# Refining a minibinder against shikimate kinase

Our starting design was a 66-residue, three-helix minibinder set against shikimate kinase from Litoribacter.

Target sequence: MNKEKIILVGMPGSGKSTLGKAVAEVLQLSFFDLDQVIEEEAGRSIPEIFEELGEEEFRMLERRALSKMLNTPHGYVLATGGGAPCFFDNMEEINAAGLSIFLDPPLEQILIRLSHSQNRPMFAGLDSEARLAKLRMIYGQRQPFYRRAHFRLNNIAVVSDILALVDKREGDDE

Starting design: DEEISEEDAFEDMELFFALIQIMDLEELRRAYAAYLRDGIARYSESFQRMFVKGFREAIAERARSQ

In silico complex, binder last:
Amino acid sequence: MNKEKIILVGMPGSGKSTLGKAVAEVLQLSFFDLDQVIEEEAGRSIPEIFEELGEEEFRMLERRALSKMLNTPHGYVLATGGGAPCFFDNMEEINAAGLSIFLDPPLEQILIRLSHSQNRPMFAGLDSEARLAKLRMIYGQRQPFYRRAHFRLNNIAVVSDILALVDKREGDDE
Amino acid sequence: DEEISEEDAFEDMELFFALIQIMDLEELRRAYAAYLRDGIARYSESFQRMFVKGFREAIAERARSQ
Repeated sequence: MNKEKIILVGMPGSGKSTLGKAVAEVLQLSFFDLDQVIEEEAGRSIPEIFEELGEEEFRMLERRALSKMLNTPHGYVLATGGGAPCFFDNMEEINAAGLSIFLDPPLEQILIRLSHSQNRPMFAGLDSEARLAKLRMIYGQRQPFYRRAHFRLNNIAVVSDILALVDKREGDDE
Repeated sequence: DEEISEEDAFEDMELFFALIQIMDLEELRRAYAAYLRDGIARYSESFQRMFVKGFREAIAERARSQ
């Protein structure tokens, strides 16, 4: 148990951080958010990285932070940013290093979670139908990367769903 | 309006940069105007500058392509 890396991938708003923290607590593992790791490793905030250096440099820093986490000899739960699995060979490296789980709730549930404010920049000026259409377009571009995960939970996942997958993986290894 | 948590701001950033890649010029201008009207005060100053810069660069790029 102490050596398992559990790595959550999926769309922004799929619950990776919330569910990851709860799973880590039950398994008595550390929890990490990859965006926080990027900021710690870079010594500056992600908005500063984008503003000063741009997205390409952010994605390279993200790749480096991810590689460092994947090479750590300890178990943990890691929530990745929504884009991290979609760049470079990141998804292949994730799958080689740990147990990957694609959190794939219905996009309508993601929209509900994100729609508590009408002033988010990605949805500014869009009604609910248009917001869902945009989410579907992004999902279509990204799901081929997420679907490479070892497991996919296509419901609103809870801690017991993750624990069952961990137990299944450990039983198979024996 | 309450300030958005850093975790939510990171998720918004990921969606924002994905969305501006697929929006046309009219969509970008409309979204930027709406964001400036309603949204800019909820983010930290650094996120606000990042989103404004992202909109402006995407608009400029699309305008040159027409």

The structures and binding effects here all came from computer prediction, not from laboratory experiments.

The binder's first helix ran past the target's Pro12, Gly13 and Gly83, with hydrophobic side chains reaching toward Ile46, Phe50, Met122 and Ile138. Its second helix lay along the target loop containing Pro121 and Ala124. Its third touched that same proline, as well as the target's Pro47 and Glu51. Each trial modified the working design, meaning the best so far, and was compared with it.

## Trial 1

With p.Glu11Tyr + p.Arg42Gln + p.Phe51Leu, predicted affinity decreased sharply. Binder position 11 traded a hydrogen bond to the target's Gly13 backbone for packing against Arg113. Glutamine at 42 lost the bond to target Ser117, and leucine at 51 only grazed target Pro121. Any of these losses could have mattered, and we kept the starting design.

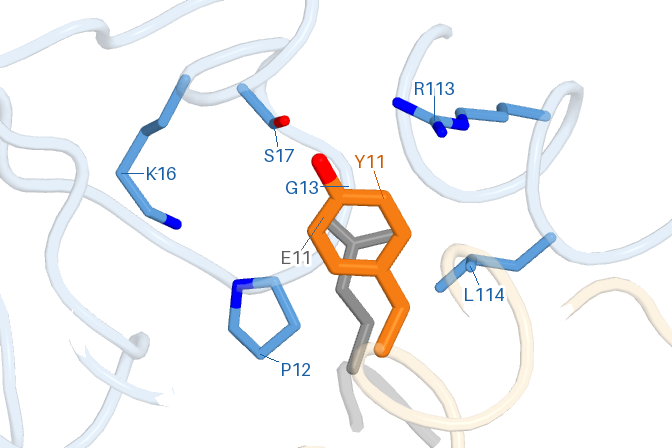
p.Glu11Tyr near target Gly13 and Arg113, with the old side chain gray, the new one orange and target residues blue. Each close-up shows one of several predicted models, with close polar atoms joined by dashes; the discussion ignores those that don't recur across predictions.

## Trial 2

Predicted affinity decreased with p.Phe16Tyr + p.Glu27Ala. The binder's new tyrosine still touched target Pro121 but no longer Met122, while alanine could not maintain the salt bridge to target Lys134. The binder's Arg42 also let go of target Ser117.

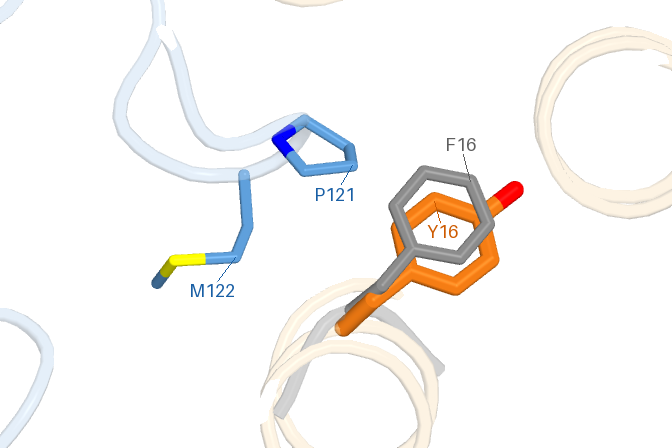
p.Phe16Tyr beside target Pro121 and Met122.

## Trial 3

The pair p.Glu14Ala + p.Phe51His decreased predicted affinity. The binder's Glu14 had sat uncomfortably near target Asp35 and Glu62, but it had also paired with Arg59 and hydrogen-bonded to the Gly83 backbone. Alanine merely touched target Pro12, so removing the repulsion may have cost too much. Histidine at 51, meanwhile, lost hold of target Pro121.

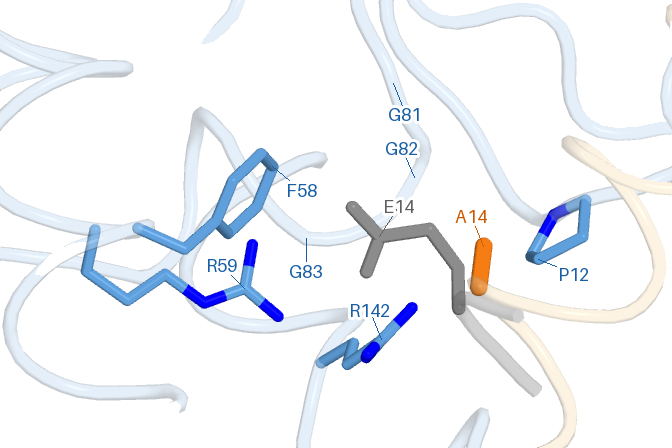
p.Glu14Ala among target Pro12, Arg59 and Gly83.

## Trial 4

For p.Phe10His + p.Leu15Ile + p.Glu27Gln, predicted affinity decreased. The binder's Phe10 had covered target Asp35, Glu39 and Ile46, whereas histidine offered a hydrogen bond to Glu39. Isoleucine at 15 touched target Leu114 instead of Leu135. Glutamine reduced the salt bridge with target Lys134 to a neutral hydrogen bond, again suggesting that the charge was useful.

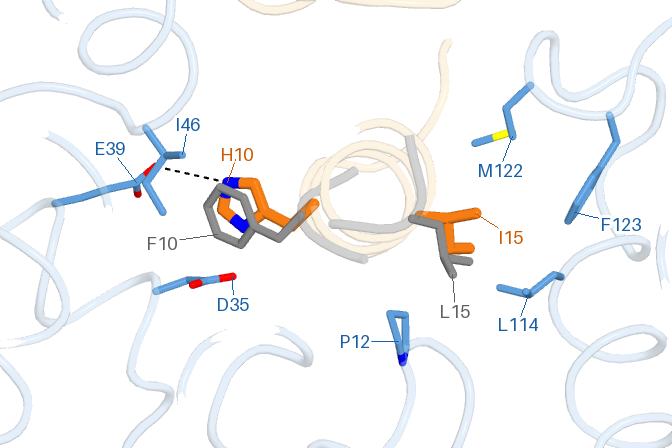
p.Leu15Ile and p.Phe10His with target Glu39, Ile46, Leu114 and Met122.

## Trial 5

A large decrease in predicted affinity followed p.Ala18Lys + p.Phe47Val. Both binder positions kept their target partners, Ile138 and Pro47 respectively, so those contacts explained little. Possibly the lysine's positive charge was unwelcome near target Arg142, or the smaller valine supported the binder's third helix less well.

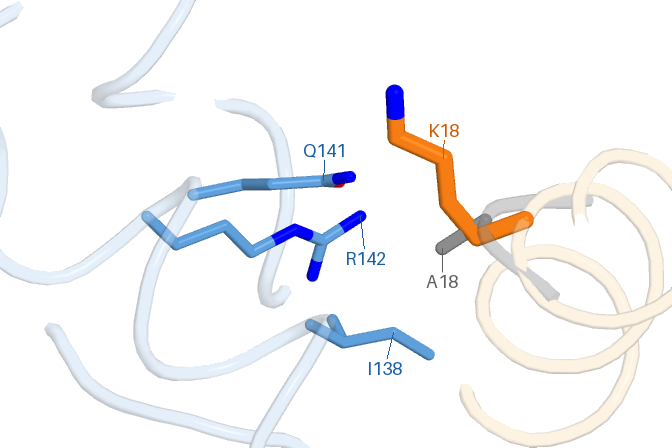
p.Ala18Lys near target Ile138 and Arg142.

## Trial 6

Next came p.Glu14Lys + p.Tyr35Pro, and predicted affinity decreased steeply. Lysine formed a salt bridge with target Asp35 but gave up the links to Arg59 and Gly83. The proline touched target Ala124 rather than Pro121. Because proline lacks a backbone amide hydrogen, it may also have distorted the binder's second helix.

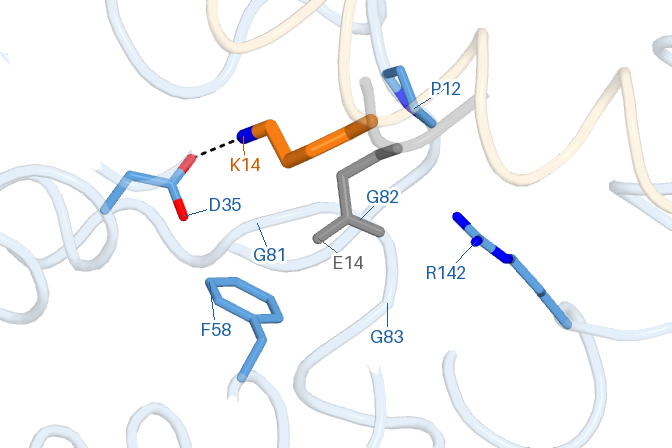
p.Glu14Lys among target Asp35, Gly81 and Gly83.

## Trial 7

Predicted affinity was essentially unchanged by p.Leu15Phe + p.Phe17Leu. The larger ring at binder position 15 extended its reach to target Ile110 and Leu114, and leucine at 17 touched target Glu55 as well as Phe50. Broader contact brought no clear gain, so the starting design stayed.

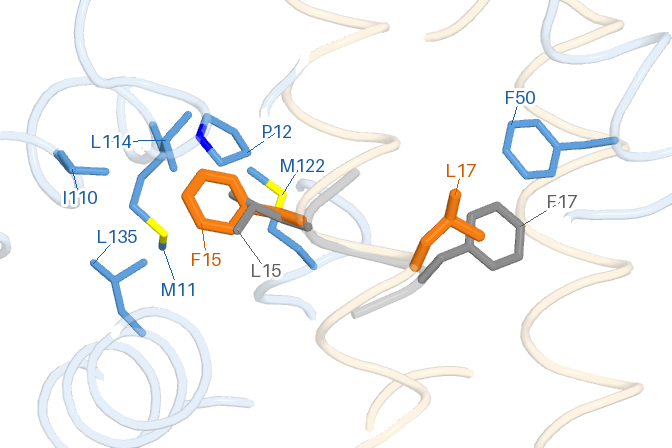
p.Leu15Phe and p.Phe17Leu with target Phe50, Ile110 and Leu114.

## Trial 8

With p.Glu14Asp + p.Phe17Met, predicted affinity increased. Aspartate, one carbon shorter than glutamate, kept the hydrogen bond to the target's Gly83 backbone, nestled against Pro12 and Gly82, and paired with Arg142 instead of Arg59. It also escaped the repulsion from target Asp35 and Glu62.

Methionine touched target Phe50 and Glu55, much as leucine had. That made aspartate the likelier contributor, although neither substitution was tested alone. Both entered the working design.

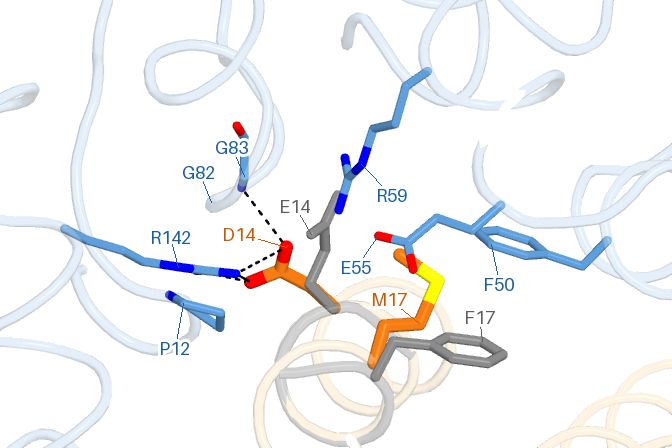
p.Glu14Asp and p.Phe17Met with target Phe50, Glu55, Gly83 and Arg142.

## Trial 9

The combination p.Phe10Val + p.Ala31Asn + p.Phe55Val decreased predicted affinity. Asparagine gained hydrogen bonds to the target backbone at Pro121, Met122 and Ala124. However, valine at 10 lost target Glu39, and both binder positions 35 and 55 came off target Pro121. The lost packing may have outweighed the new bonds.

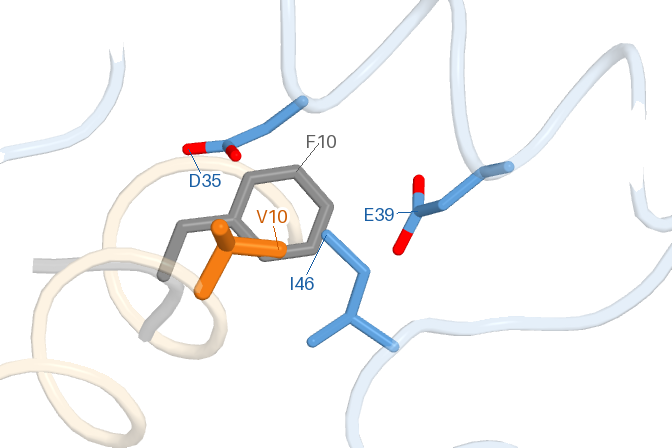
p.Phe10Val beside target Asp35, Glu39 and Ile46.

## Trial 10

After p.Leu19Gln + p.Asp38Tyr, predicted affinity held steady. Glutamine gave up hydrophobic contact with target Phe123 and Ile138 but hydrogen-bonded to the Met122 backbone. Tyrosine rested against target Asn119, which aspartate had only brushed. Gains and losses perhaps cancelled, and neither substitution was kept.

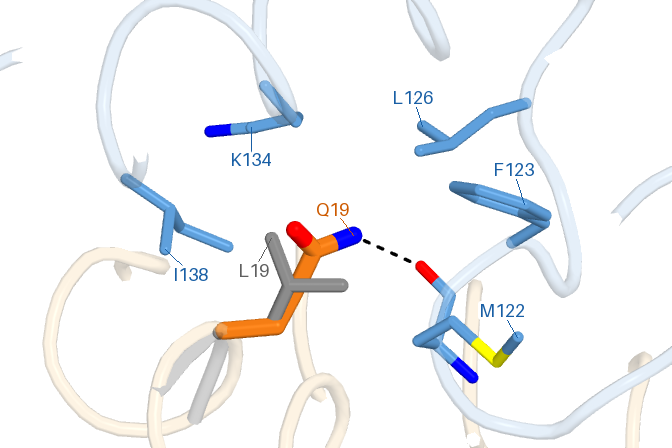
p.Leu19Gln near target Met122, Phe123 and Ile138.

## Trial 11

Predicted affinity hardly moved with p.Glu11Asp + p.Asp38Asn + p.Ser46Gln. Aspartate preserved the hydrogen bond to the target's Gly13 backbone, so either acid seemed to fit. Asparagine engaged target Asn119, and glutamine added hydrogen bonds to target Ser45 and Glu48. Such bonds often gain little where water competes, and we left the working design as it was.

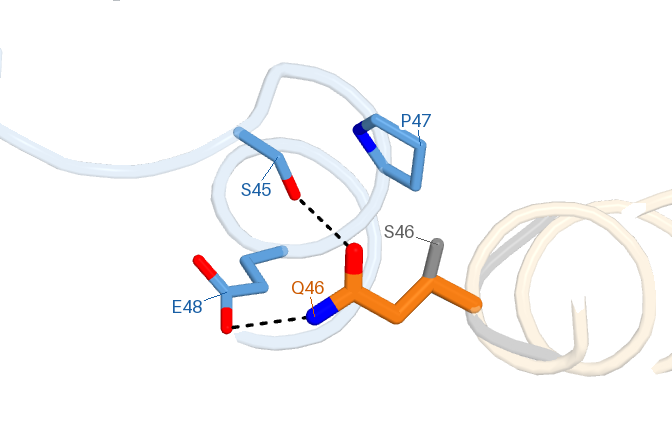
p.Ser46Gln beside target Ser45, Pro47 and Glu48.

## Trial 12

The set p.Ala18Asp + p.Ala34Val + p.Tyr35Phe left predicted affinity about level and was not adopted. Aspartate added a salt bridge to target Arg142, and valine reached target Gly125. Phenylalanine still lay against target Pro121, suggesting that the tyrosine hydroxyl was dispensable. The contrast with lysine at binder position 18 was consistent with a site that tolerates negative charge better than positive.

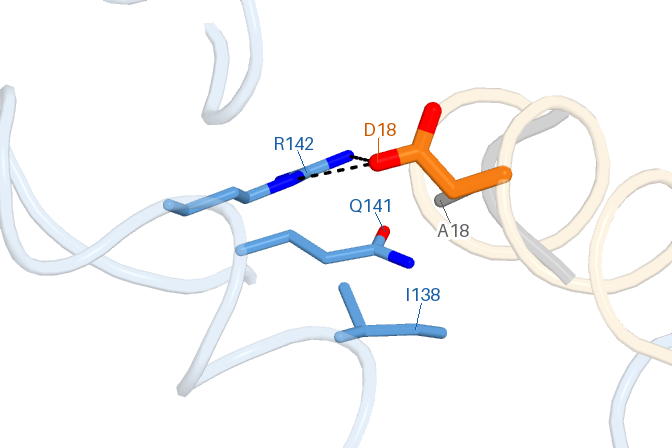
p.Ala18Asp near target Ile138 and Arg142.

## Trial 13

No clear change in predicted affinity came from p.Phe10Leu + p.Met23Leu. Leucine at binder position 10 retained only target Ile46, perhaps the most useful of the ring's former partners. Leucine at 23 settled against target Lys134, which methionine had scarcely reached. The working design stood.

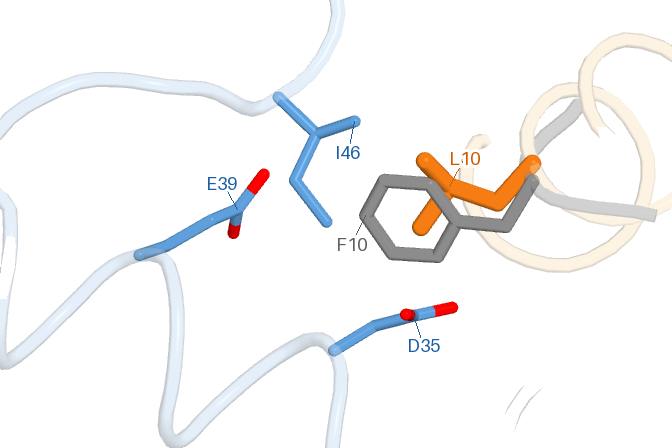
p.Phe10Leu with target Asp35, Glu39 and Ile46.

## Trial 14

With p.Glu11Ile + p.Asp14Leu, predicted affinity decreased greatly. Isoleucine touched target Gly13 and Arg113, and leucine touched Pro12, but neither side chain could accept a hydrogen bond. The bonds to the target's Gly13 and Gly83 backbones vanished, along with the Arg142 salt bridge. Hydrophobic contact appeared a poor replacement in these glycine-rich loops.

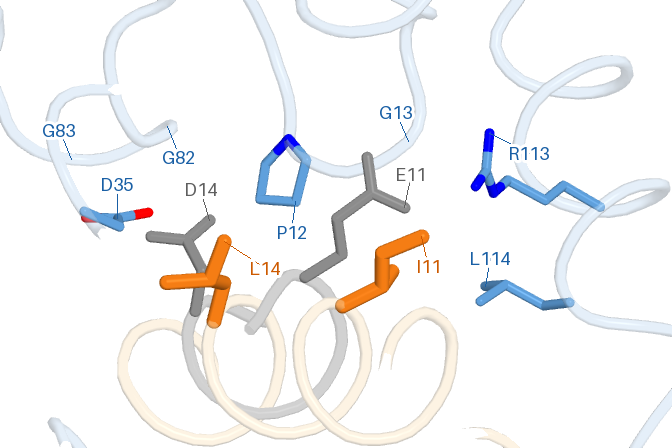
p.Asp14Leu and p.Glu11Ile near target Pro12, Gly13 and Gly83.

## Trial 15

Predicted affinity increased with p.Gln21Lys + p.Ala31Ser + p.Ile40Ala. Where glutamine had just skimmed target Glu55, lysine formed a salt bridge. Serine turned a faint contact with target Ala124 into a hydrogen bond to its backbone. Binder position 40 had no lasting target contact before or after. The new polar links plausibly explained the gain, though their shares were unknown, and all three substitutions joined the working design.

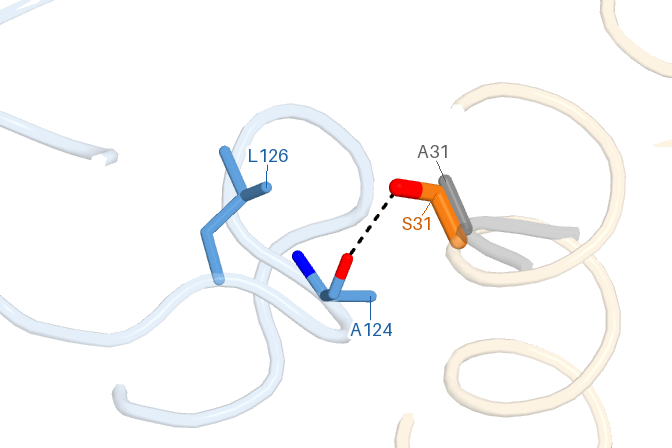
p.Ala31Ser beside target Ala124 and Leu126.

## Trial 16

Introducing p.Met23Trp + p.Ser31Trp decreased predicted affinity. Tryptophan at 23 added target Lys134 to its contact with Leu126. At 31, the ring pressed on target Met122 and Phe123, bonding to the Met122 backbone instead of Ala124. The binder's Ala34 and Tyr35 lost target Ala124 and Pro121 respectively, suggesting that the bulk disturbed the second helix's seating.

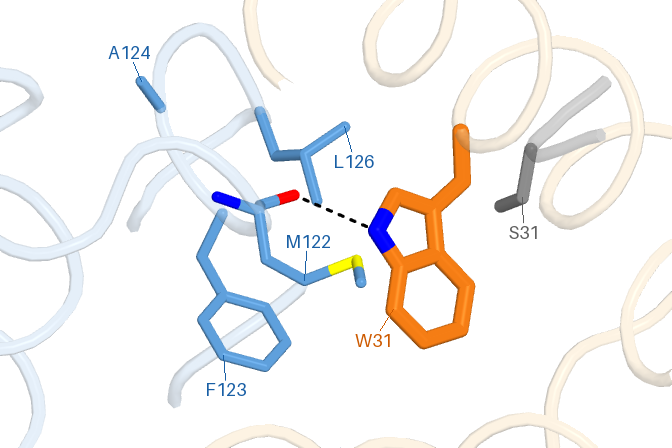
p.Ser31Trp among target Met122, Phe123 and Ala124.

## Trial 17

For p.Ile4Val + p.Phe10Leu + p.Tyr35Phe, predicted affinity stayed much the same. Valine made only glancing contact with target Arg120, while leucine kept target Ile46 and phenylalanine kept Pro121. These conservative substitutions seemed tolerated, but none was carried forward.

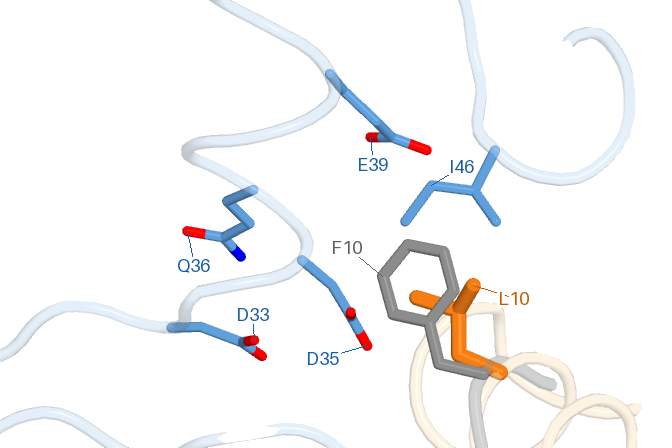
p.Phe10Leu near target Asp35, Glu39 and Ile46.

## Trial 18

Predicted affinity showed no real shift with p.Phe10Leu + p.Ser46Pro. Leucine touched target Asp35 and Ile46, and proline rested on target Pro47 as serine had. Proline is usually accommodated near the start of a helix, which may explain its tolerance in the binder's third. Again we retained the working design.

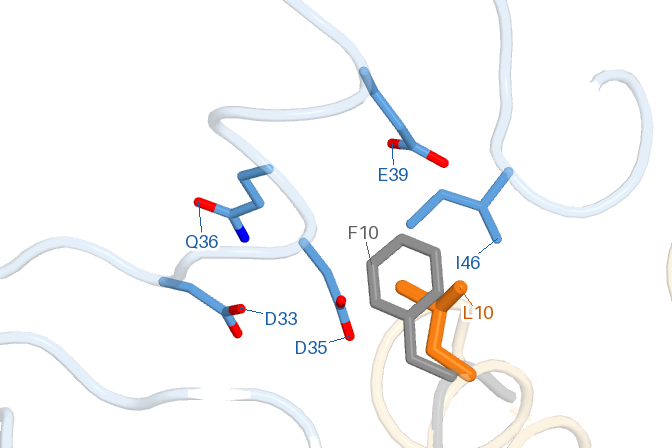
p.Phe10Leu with target Asp35, Gln36 and Ile46.

## Trial 19

The substitutions p.Asp14Val + p.Ala34Ser + p.Arg49Lys decreased predicted affinity substantially. Valine still touched target Pro12 and Gly82 but lost the Gly83 hydrogen bond and Arg142 salt bridge. Serine stayed against target Ala124, while lysine touched target Glu51 without arginine's salt bridge. The other variants at binder position 14 made the missing carboxylate the leading suspect.

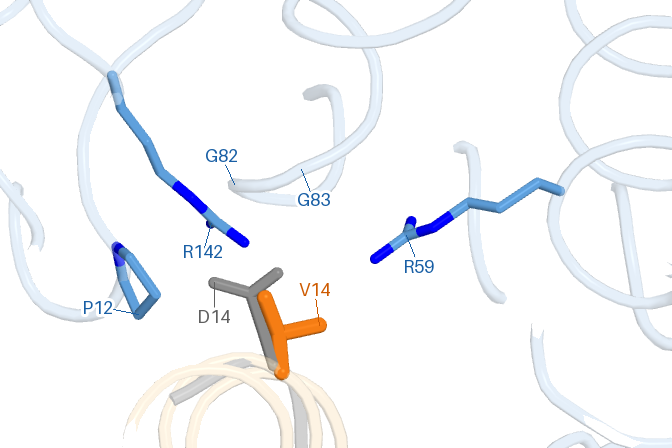
p.Asp14Val among target Pro12, Gly82, Gly83 and Arg142.

## What this target wants

The best design overall came from trial 15 and carried p.Glu14Asp + p.Phe17Met + p.Gln21Lys + p.Ala31Ser + p.Ile40Ala. Its predicted affinity exceeded that of the start, and its interface was modelled with confidence.

Final design: DEEISEEDAFEDMDLFMALIKIMDLEELRRSYAAYLRDGAARYSESFQRMFVKGFREAIAERARSQ

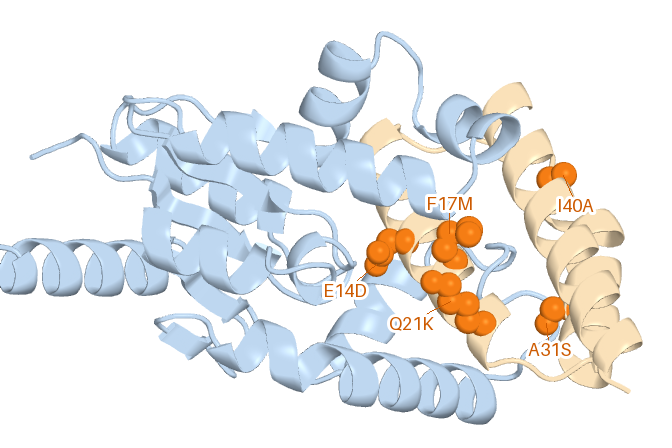
The final complex, with the target pale blue, the binder pale orange and side chains that differ from the start as orange spheres.

Because substitutions always came in groups, these lessons remain inferences. Above all, the predictions favored an acid at binder position 14, preferably aspartate, to engage the target's Gly83 backbone and Arg142. Either acid served at 11, facing target Gly13. Farther out, they favored lysine at 21 for target Glu55, glutamate at 27 for Lys134, and a small serine at 31 for the Ala124 backbone.

For packing, the predictions favored phenylalanine or leucine at binder position 10 against target Ile46, hydrophobic residues at 15 and 17 against Met122 and Phe50, and aromatic rings at 16, 35, 51 and 55 around Pro121. They argued against replacing the acids at binder positions 11 and 14 with hydrophobic residues, and against lysine at 14 or 18, bulk at 31, proline at 35 and smaller side chains at 51 or 55.